User: A tryptophan in a loop of a bacterial acylphosphatase sits at the site this nanobody covers, beside a helix bearing arginines, a leucine and an aspartate.

The target sequence is MKERWRFLIEGSVQGVGFRNSCRRRALDLGLCGWVRNLKDGVVEIQAEGDELALNELRLWCERGPSAATVKRVLLSKIPVTGNDWFDVRT

The starting nanobody is QVQLVESGGGLVQAGGSLRLSCAASRRGLRVIVAAWFRQAPGKEREFVAKILARNDKTTYGDSVKGRFTISRDNAEYLVYLQMDSLKPEDTAVYYCAAFARDLNRPGSEWRDYWGQGTQVTVSS

Co-folded model of the target and the binder:
């Protein structure tokens, strides 16, 4: 059963390779969706796929890449949209 | 530079079958996920199927589920697409894609690779 989760990642999370690392992890988990930087320093992720794969991405997001300092991960469930690949958005 | 090359496209009658193949131009590409997309004239690119390298898990677009099968070869090809029960609306250019890294280049990054596409035309 497909679900779509929206993640808001707070901390020192921009300019540290978060988006590229997130994309790599998401694709390895079979997830689709996207990741982008928001202007307030937050990283936004929308990921879609199996609940187990989404939870694996959530656990990864609690730490992020080695250069990141993740303070908080805010999660919400949103309607599926049928994205097919995982992209970095500007 | 590594390129993906599709083959097996052509003209086929409705109800018929085709098998598409996708190969890398040289060895040494480490793939995380491979996929087929398609694009008909005047339409946006549409997802067809993908397969994970880690465990061979497959995912299909709704319009092709039950008719198309994505698979991998352990030796020569990244992916195949077996297309059965073809319909005129399957007419499109089919693109092979992979998220992968070129192991022949130290320090290479993970990135998308795309083929140039192969035409599939299904006549009524």

How do the two fit together?

Reply: The structures and outcomes are all computed, not measured, with effects on binding read from modelled interfaces. Numbering runs sequentially along each chain, not by an antibody scheme.

That tryptophan, the target's Trp85, lies against the binder's Val33, Ala35 and Phe37. Binder residues Ile32, Phe99 and Trp110 cover the target helix around Arg23, Arg24, Leu27 and Asp28, while CDR2 meets the loop at Gly30. Each variant is compared with the parent sequence, the best design up to that point.

User: What does F99V do in CDR3?

Reply: It is expected to hurt. The binder's Phe99 spans the target's Arg23, Arg24 and Leu27, whereas valine reaches only Leu27. Binder Ile32 also loses Leu27 and Asp28. Although binder Lys50 gains contact with Trp85, the smaller side chain probably leaves the helix poorly covered.

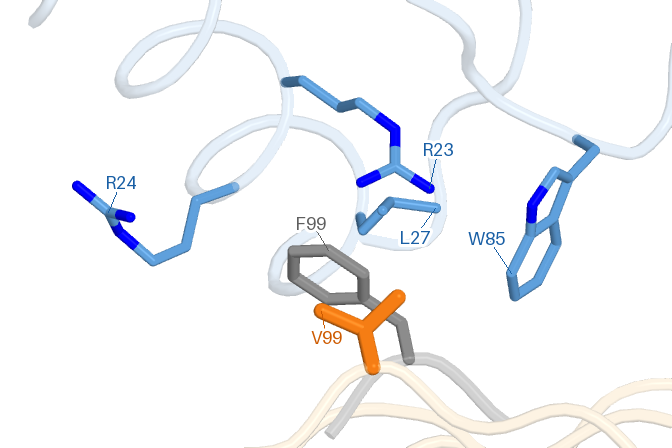
F99V beside target Arg23, Arg24, Leu27 and Trp85, with the old side chain gray, the new one orange and target residues blue. Dashes in these pictures mark polar contacts in a single prediction; the text goes by what most predictions agree on, which may be fewer bonds.

User: And D112S, further along CDR3?

Reply: Predicted affinity falls sharply. The binder's Asp112 forms a salt bridge with the target's Arg23 and a hydrogen bond to Trp85, despite lying near the like-charged Asp87. Neutral serine cannot keep that bridge, and the variant has no reliable modelled placement.

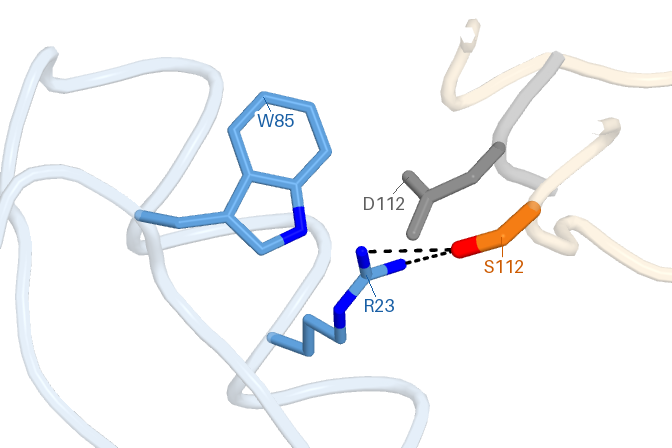
D112S near target Arg23 and Trp85.

User: What about D112G?

Reply: This is also expected to hurt badly, leaving the binding mode uncertain. Glycine has no side chain to offer the target's Arg23 or Trp85, and may loosen the loop too.

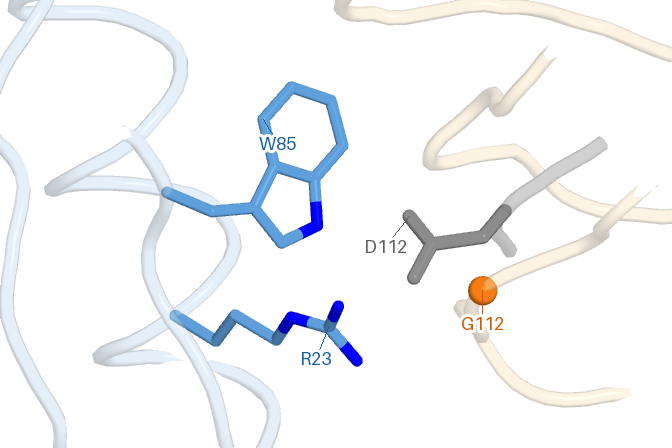
D112G with target Arg23 and Trp85.

User: How does K50N fare in CDR2?

Reply: Predicted affinity drops steeply, and no dependable complex emerges. The binder's Lys50 only grazes the target's Gly30, Leu31 and Asp84, so its contacts hardly explain a loss this large. Lysine's reach or charge may matter.

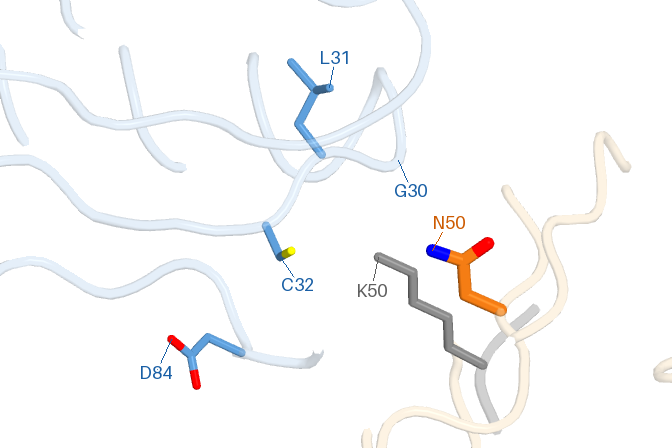
K50N among target Gly30, Leu31, Cys32 and Asp84.

User: What happens with R54D, in the same loop?

Reply: The mutation is expected to hurt. The binder's Arg54 donates a hydrogen bond to the backbone of target Asp28. Aspartate cannot do that and may be repelled by the acidic side chain, though its placement is uncertain. The starting design remains the parent sequence.

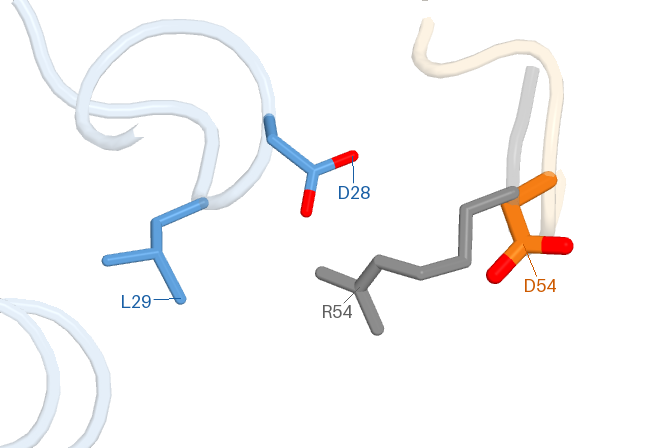
R54D beside target Asp28 and Leu29.

User: What about N104L/R111K in CDR3?

Reply: Predicted affinity rises, so this becomes the parent sequence. Neither binder position touches the target consistently, before or after, so direct contacts do not explain the gain. An effect on loop shape is possible, but neither mutation can be credited alone.

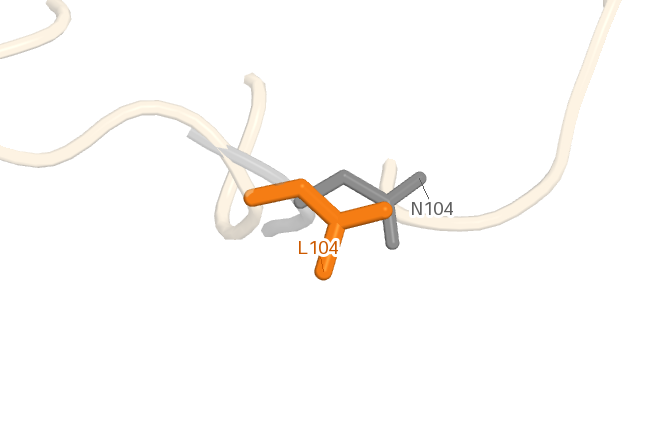
N104L, with no target residue close enough to draw.

User: And I32R/K50T?

Reply: Together they are expected to hurt greatly, with no trustworthy pose. In the parent sequence, CDR1's Ile32 rests against the target's Arg24, Leu27 and Asp28, and binder Lys50 now hydrogen-bonds to the backbone of Gly30. Arginine might be repelled by Arg24, and threonine may be too short for that bond, but their effects cannot be separated.

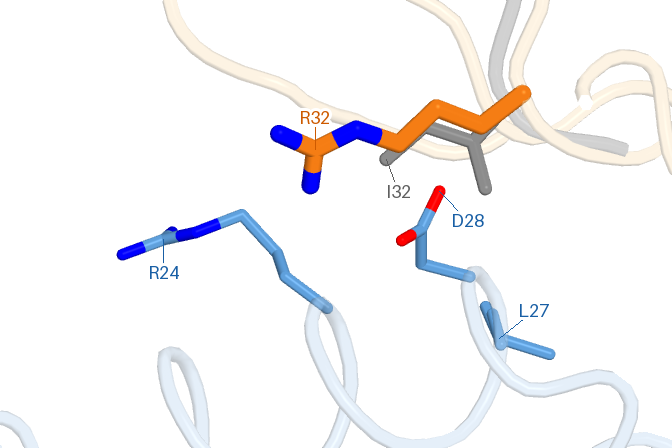
I32R at target Arg24, Leu27 and Asp28.

User: What does K50Y do?

Reply: Predicted affinity falls a long way, and the geometry is unresolved. Tyrosine replaces the binder's flexible, charged link to the target's Gly30 backbone with a rigid ring. Taken with asparagine, this suggests the position suits a slender, positive side chain.

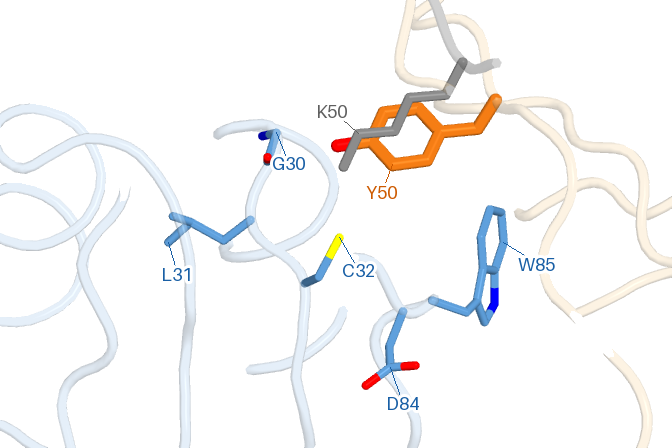
K50Y near target Gly30, Leu31, Asp84 and Trp85.

User: How does F99Y compare?

Reply: It is expected to help, and it is carried forward. Tyrosine keeps phenylalanine's contacts with the target's Arg23, Arg24 and Leu27, and the binder's framework Phe37 gains contact with Asp84. The hydroxyl may suit the polar surroundings, although no new hydrogen bond appears.

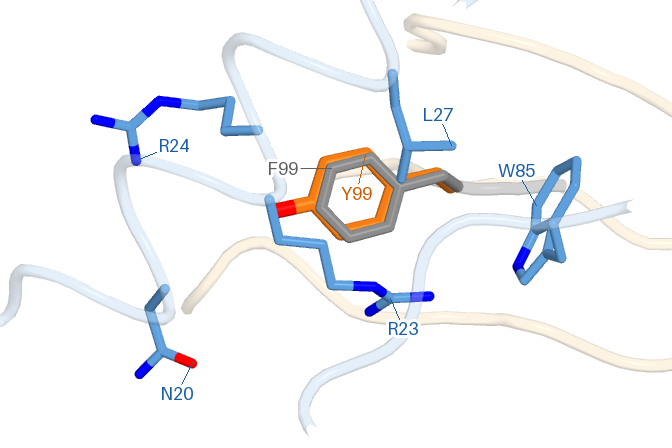
F99Y against target Arg23, Arg24 and Leu27.

User: What about reversing a charge with D112R?

Reply: Predicted affinity drops sharply. The binder's new arginine leans on the target's Trp85 and forms a salt bridge with Asp87, but the Arg23 bridge and the Trp85 hydrogen bond are gone. The new pairing apparently cannot replace them.

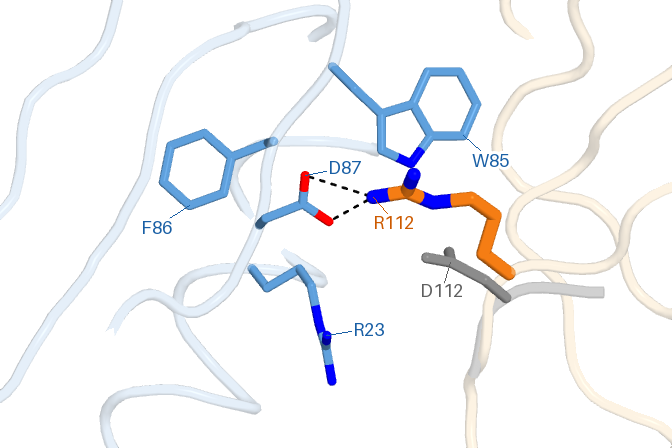
D112R among target Arg23, Trp85, Phe86 and Asp87.

User: And A35T in CDR1?

Reply: That is expected to hurt substantially, with no credible docking. The binder's Ala35 sits directly against the target's Trp85, so branched threonine probably crowds the space that the indole ring occupies.

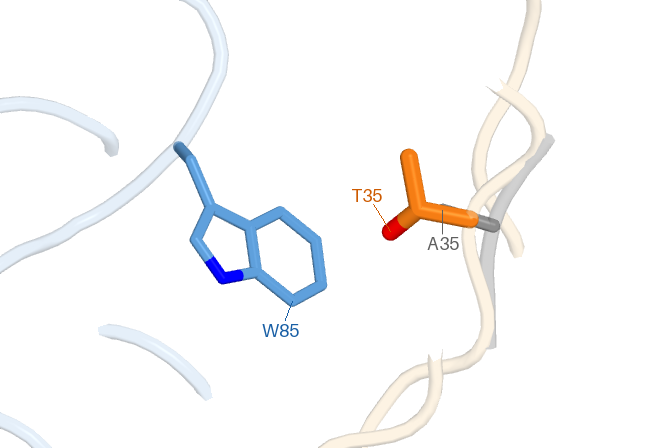
A35T laid onto the earlier design's pose, beside target Trp85.

User: What comes of I32V/R54K?

Reply: Predicted affinity falls. Binder Val32 keeps contact with the target's Asp28 but loses Arg24 and Leu27. Lys54 retains both the backbone hydrogen bond and the salt bridge that Arg54 makes with Asp28 in the parent sequence, and binder Phe47 and Tyr60 pick up the target's Asn83. Lost helix coverage is the likelier cause, though neither mutation is isolated.

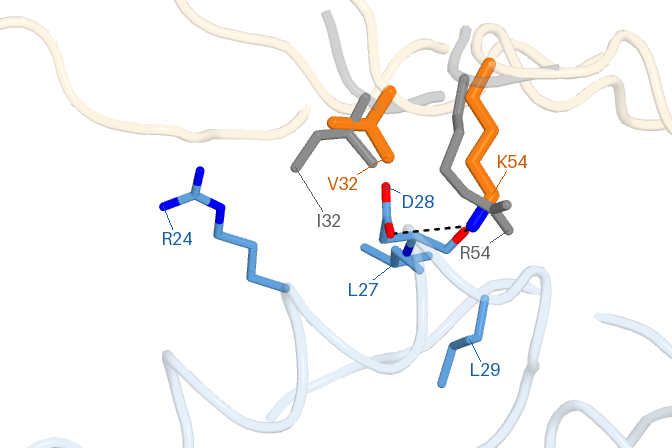
I32V/R54K along target Arg24, Leu27, Asp28 and Leu29.

User: How about D112L?

Reply: It is expected to hurt severely, and the complex cannot be modelled with confidence. Leucine resembles aspartate in shape, but can neither pair with the target's Arg23 nor accept a hydrogen bond from Trp85.

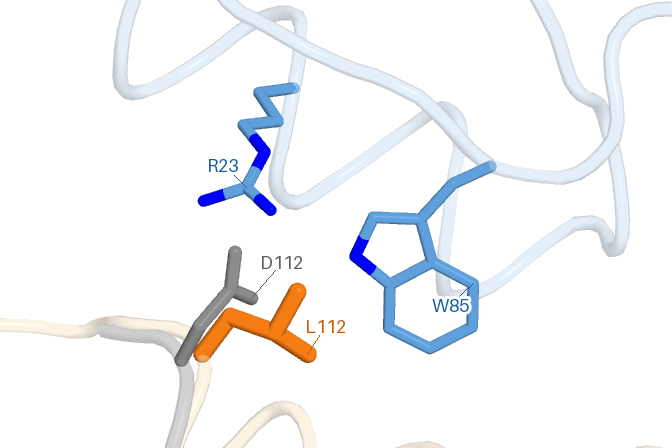
D112L laid onto the earlier design's pose, near target Arg23 and Trp85.

User: What does T59H do in CDR2?

Reply: Predicted affinity rises, and the mutation joins the parent sequence. The binder's Thr59 has no consistent target contact, while histidine just brushes the target's Gly30. The ring may fill out the interface edge, though so light a touch explains little.

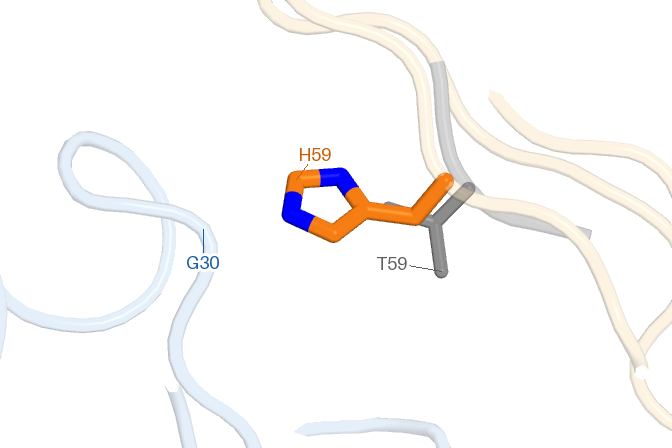
T59H beside target Gly30.

User: And D112N?

Reply: Predicted affinity falls steeply. The binder's asparagine keeps the hydrogen bond to target Trp85 but loses the salt bridge with Arg23. Since it nearly matches aspartate in size and shape, this points to the negative charge, consistent with every other replacement here.

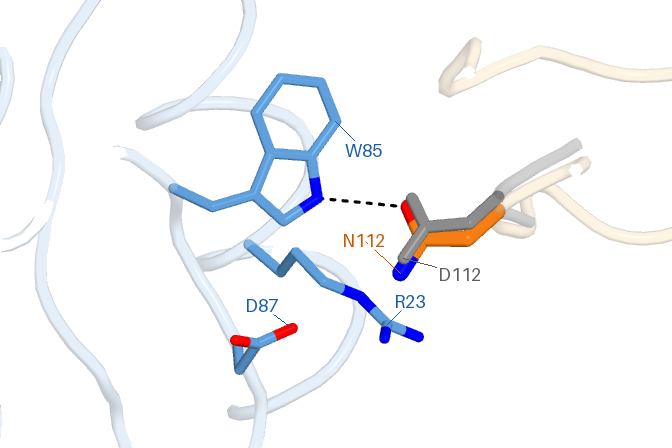
D112N with target Arg23, Trp85 and Asp87.

User: What happens with Y99W?

Reply: The mutation is expected to hurt heavily, and no reliable arrangement is found. The binder's Tyr99 fits against the target's Arg23, Arg24 and Leu27. Tryptophan is probably too bulky for that space, just as valine seems too small.

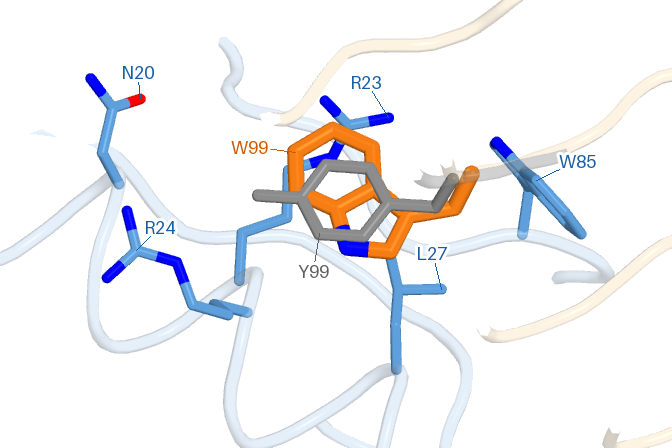
Y99W near target Arg23, Arg24, Leu27 and Trp85.

User: And A35Y/Y99Q?

Reply: Predicted affinity drops far below that of the parent sequence, with the pose in doubt. Tyrosine at binder position 35 probably crowds the target's Trp85, while glutamine removes the ring covering Arg23, Arg24 and Leu27. Either or both could be responsible.

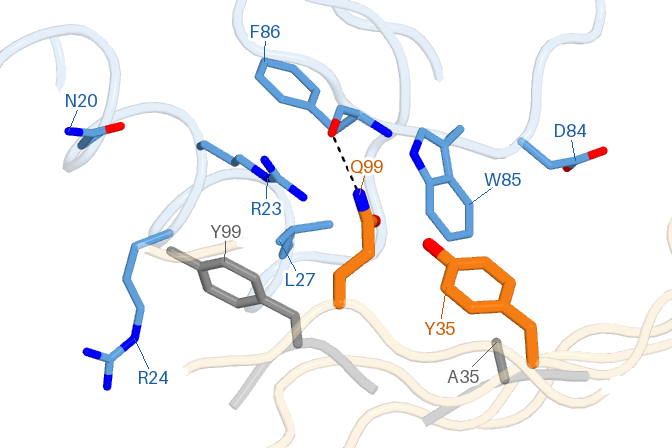
A35Y/Y99Q around target Arg23, Arg24, Leu27, Asp84 and Trp85.

User: Which design comes out best overall?

Reply: The one carrying T59H/F99Y/N104L/R111K. It is predicted to bind far better than the start, with a confidently modelled interface.

Its sequence is QVQLVESGGGLVQAGGSLRLSCAASRRGLRVIVAAWFRQAPGKEREFVAKILARNDKTHYGDSVKGRFTISRDNAEYLVYLQMDSLKPEDTAVYYCAAYARDLLRPGSEWKDYWGQGTQVTVSS

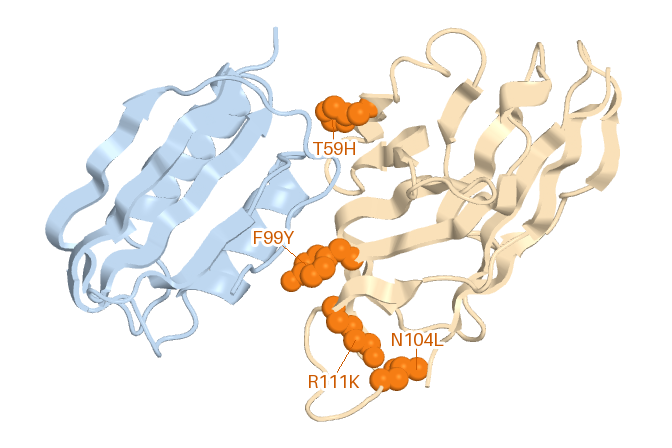
The final complex, with the target pale blue, the binder pale orange and side chains that differ from the start as orange spheres.

User: What does this target want from a binder?

Reply: The predictions favor a snug hydrophobic seat for the target's Trp85, built from binder Val33, Phe37 and a small Ala35. They strongly favor the binder's Asp112, whose negative charge pairs with Arg23 while it also hydrogen-bonds to Trp85. Over the target helix they prefer a six-membered aromatic ring at binder position 99, tyrosine ahead of phenylalanine, alongside Ile32 and Trp110.

In CDR2, they favor Lys50 reaching the target's Gly30 backbone and a positive side chain at 54 facing Asp28. The binder's Lys57 bridges to the target's Asp50 as well, though it is never varied. His59 and the Leu104/Lys111 pair are favored for less clear reasons.

The changes to avoid in the binder are removing or reversing the charge at 112, replacing Lys50, enlarging Ala35, putting an acid at 54, and making residue 99 much smaller or larger.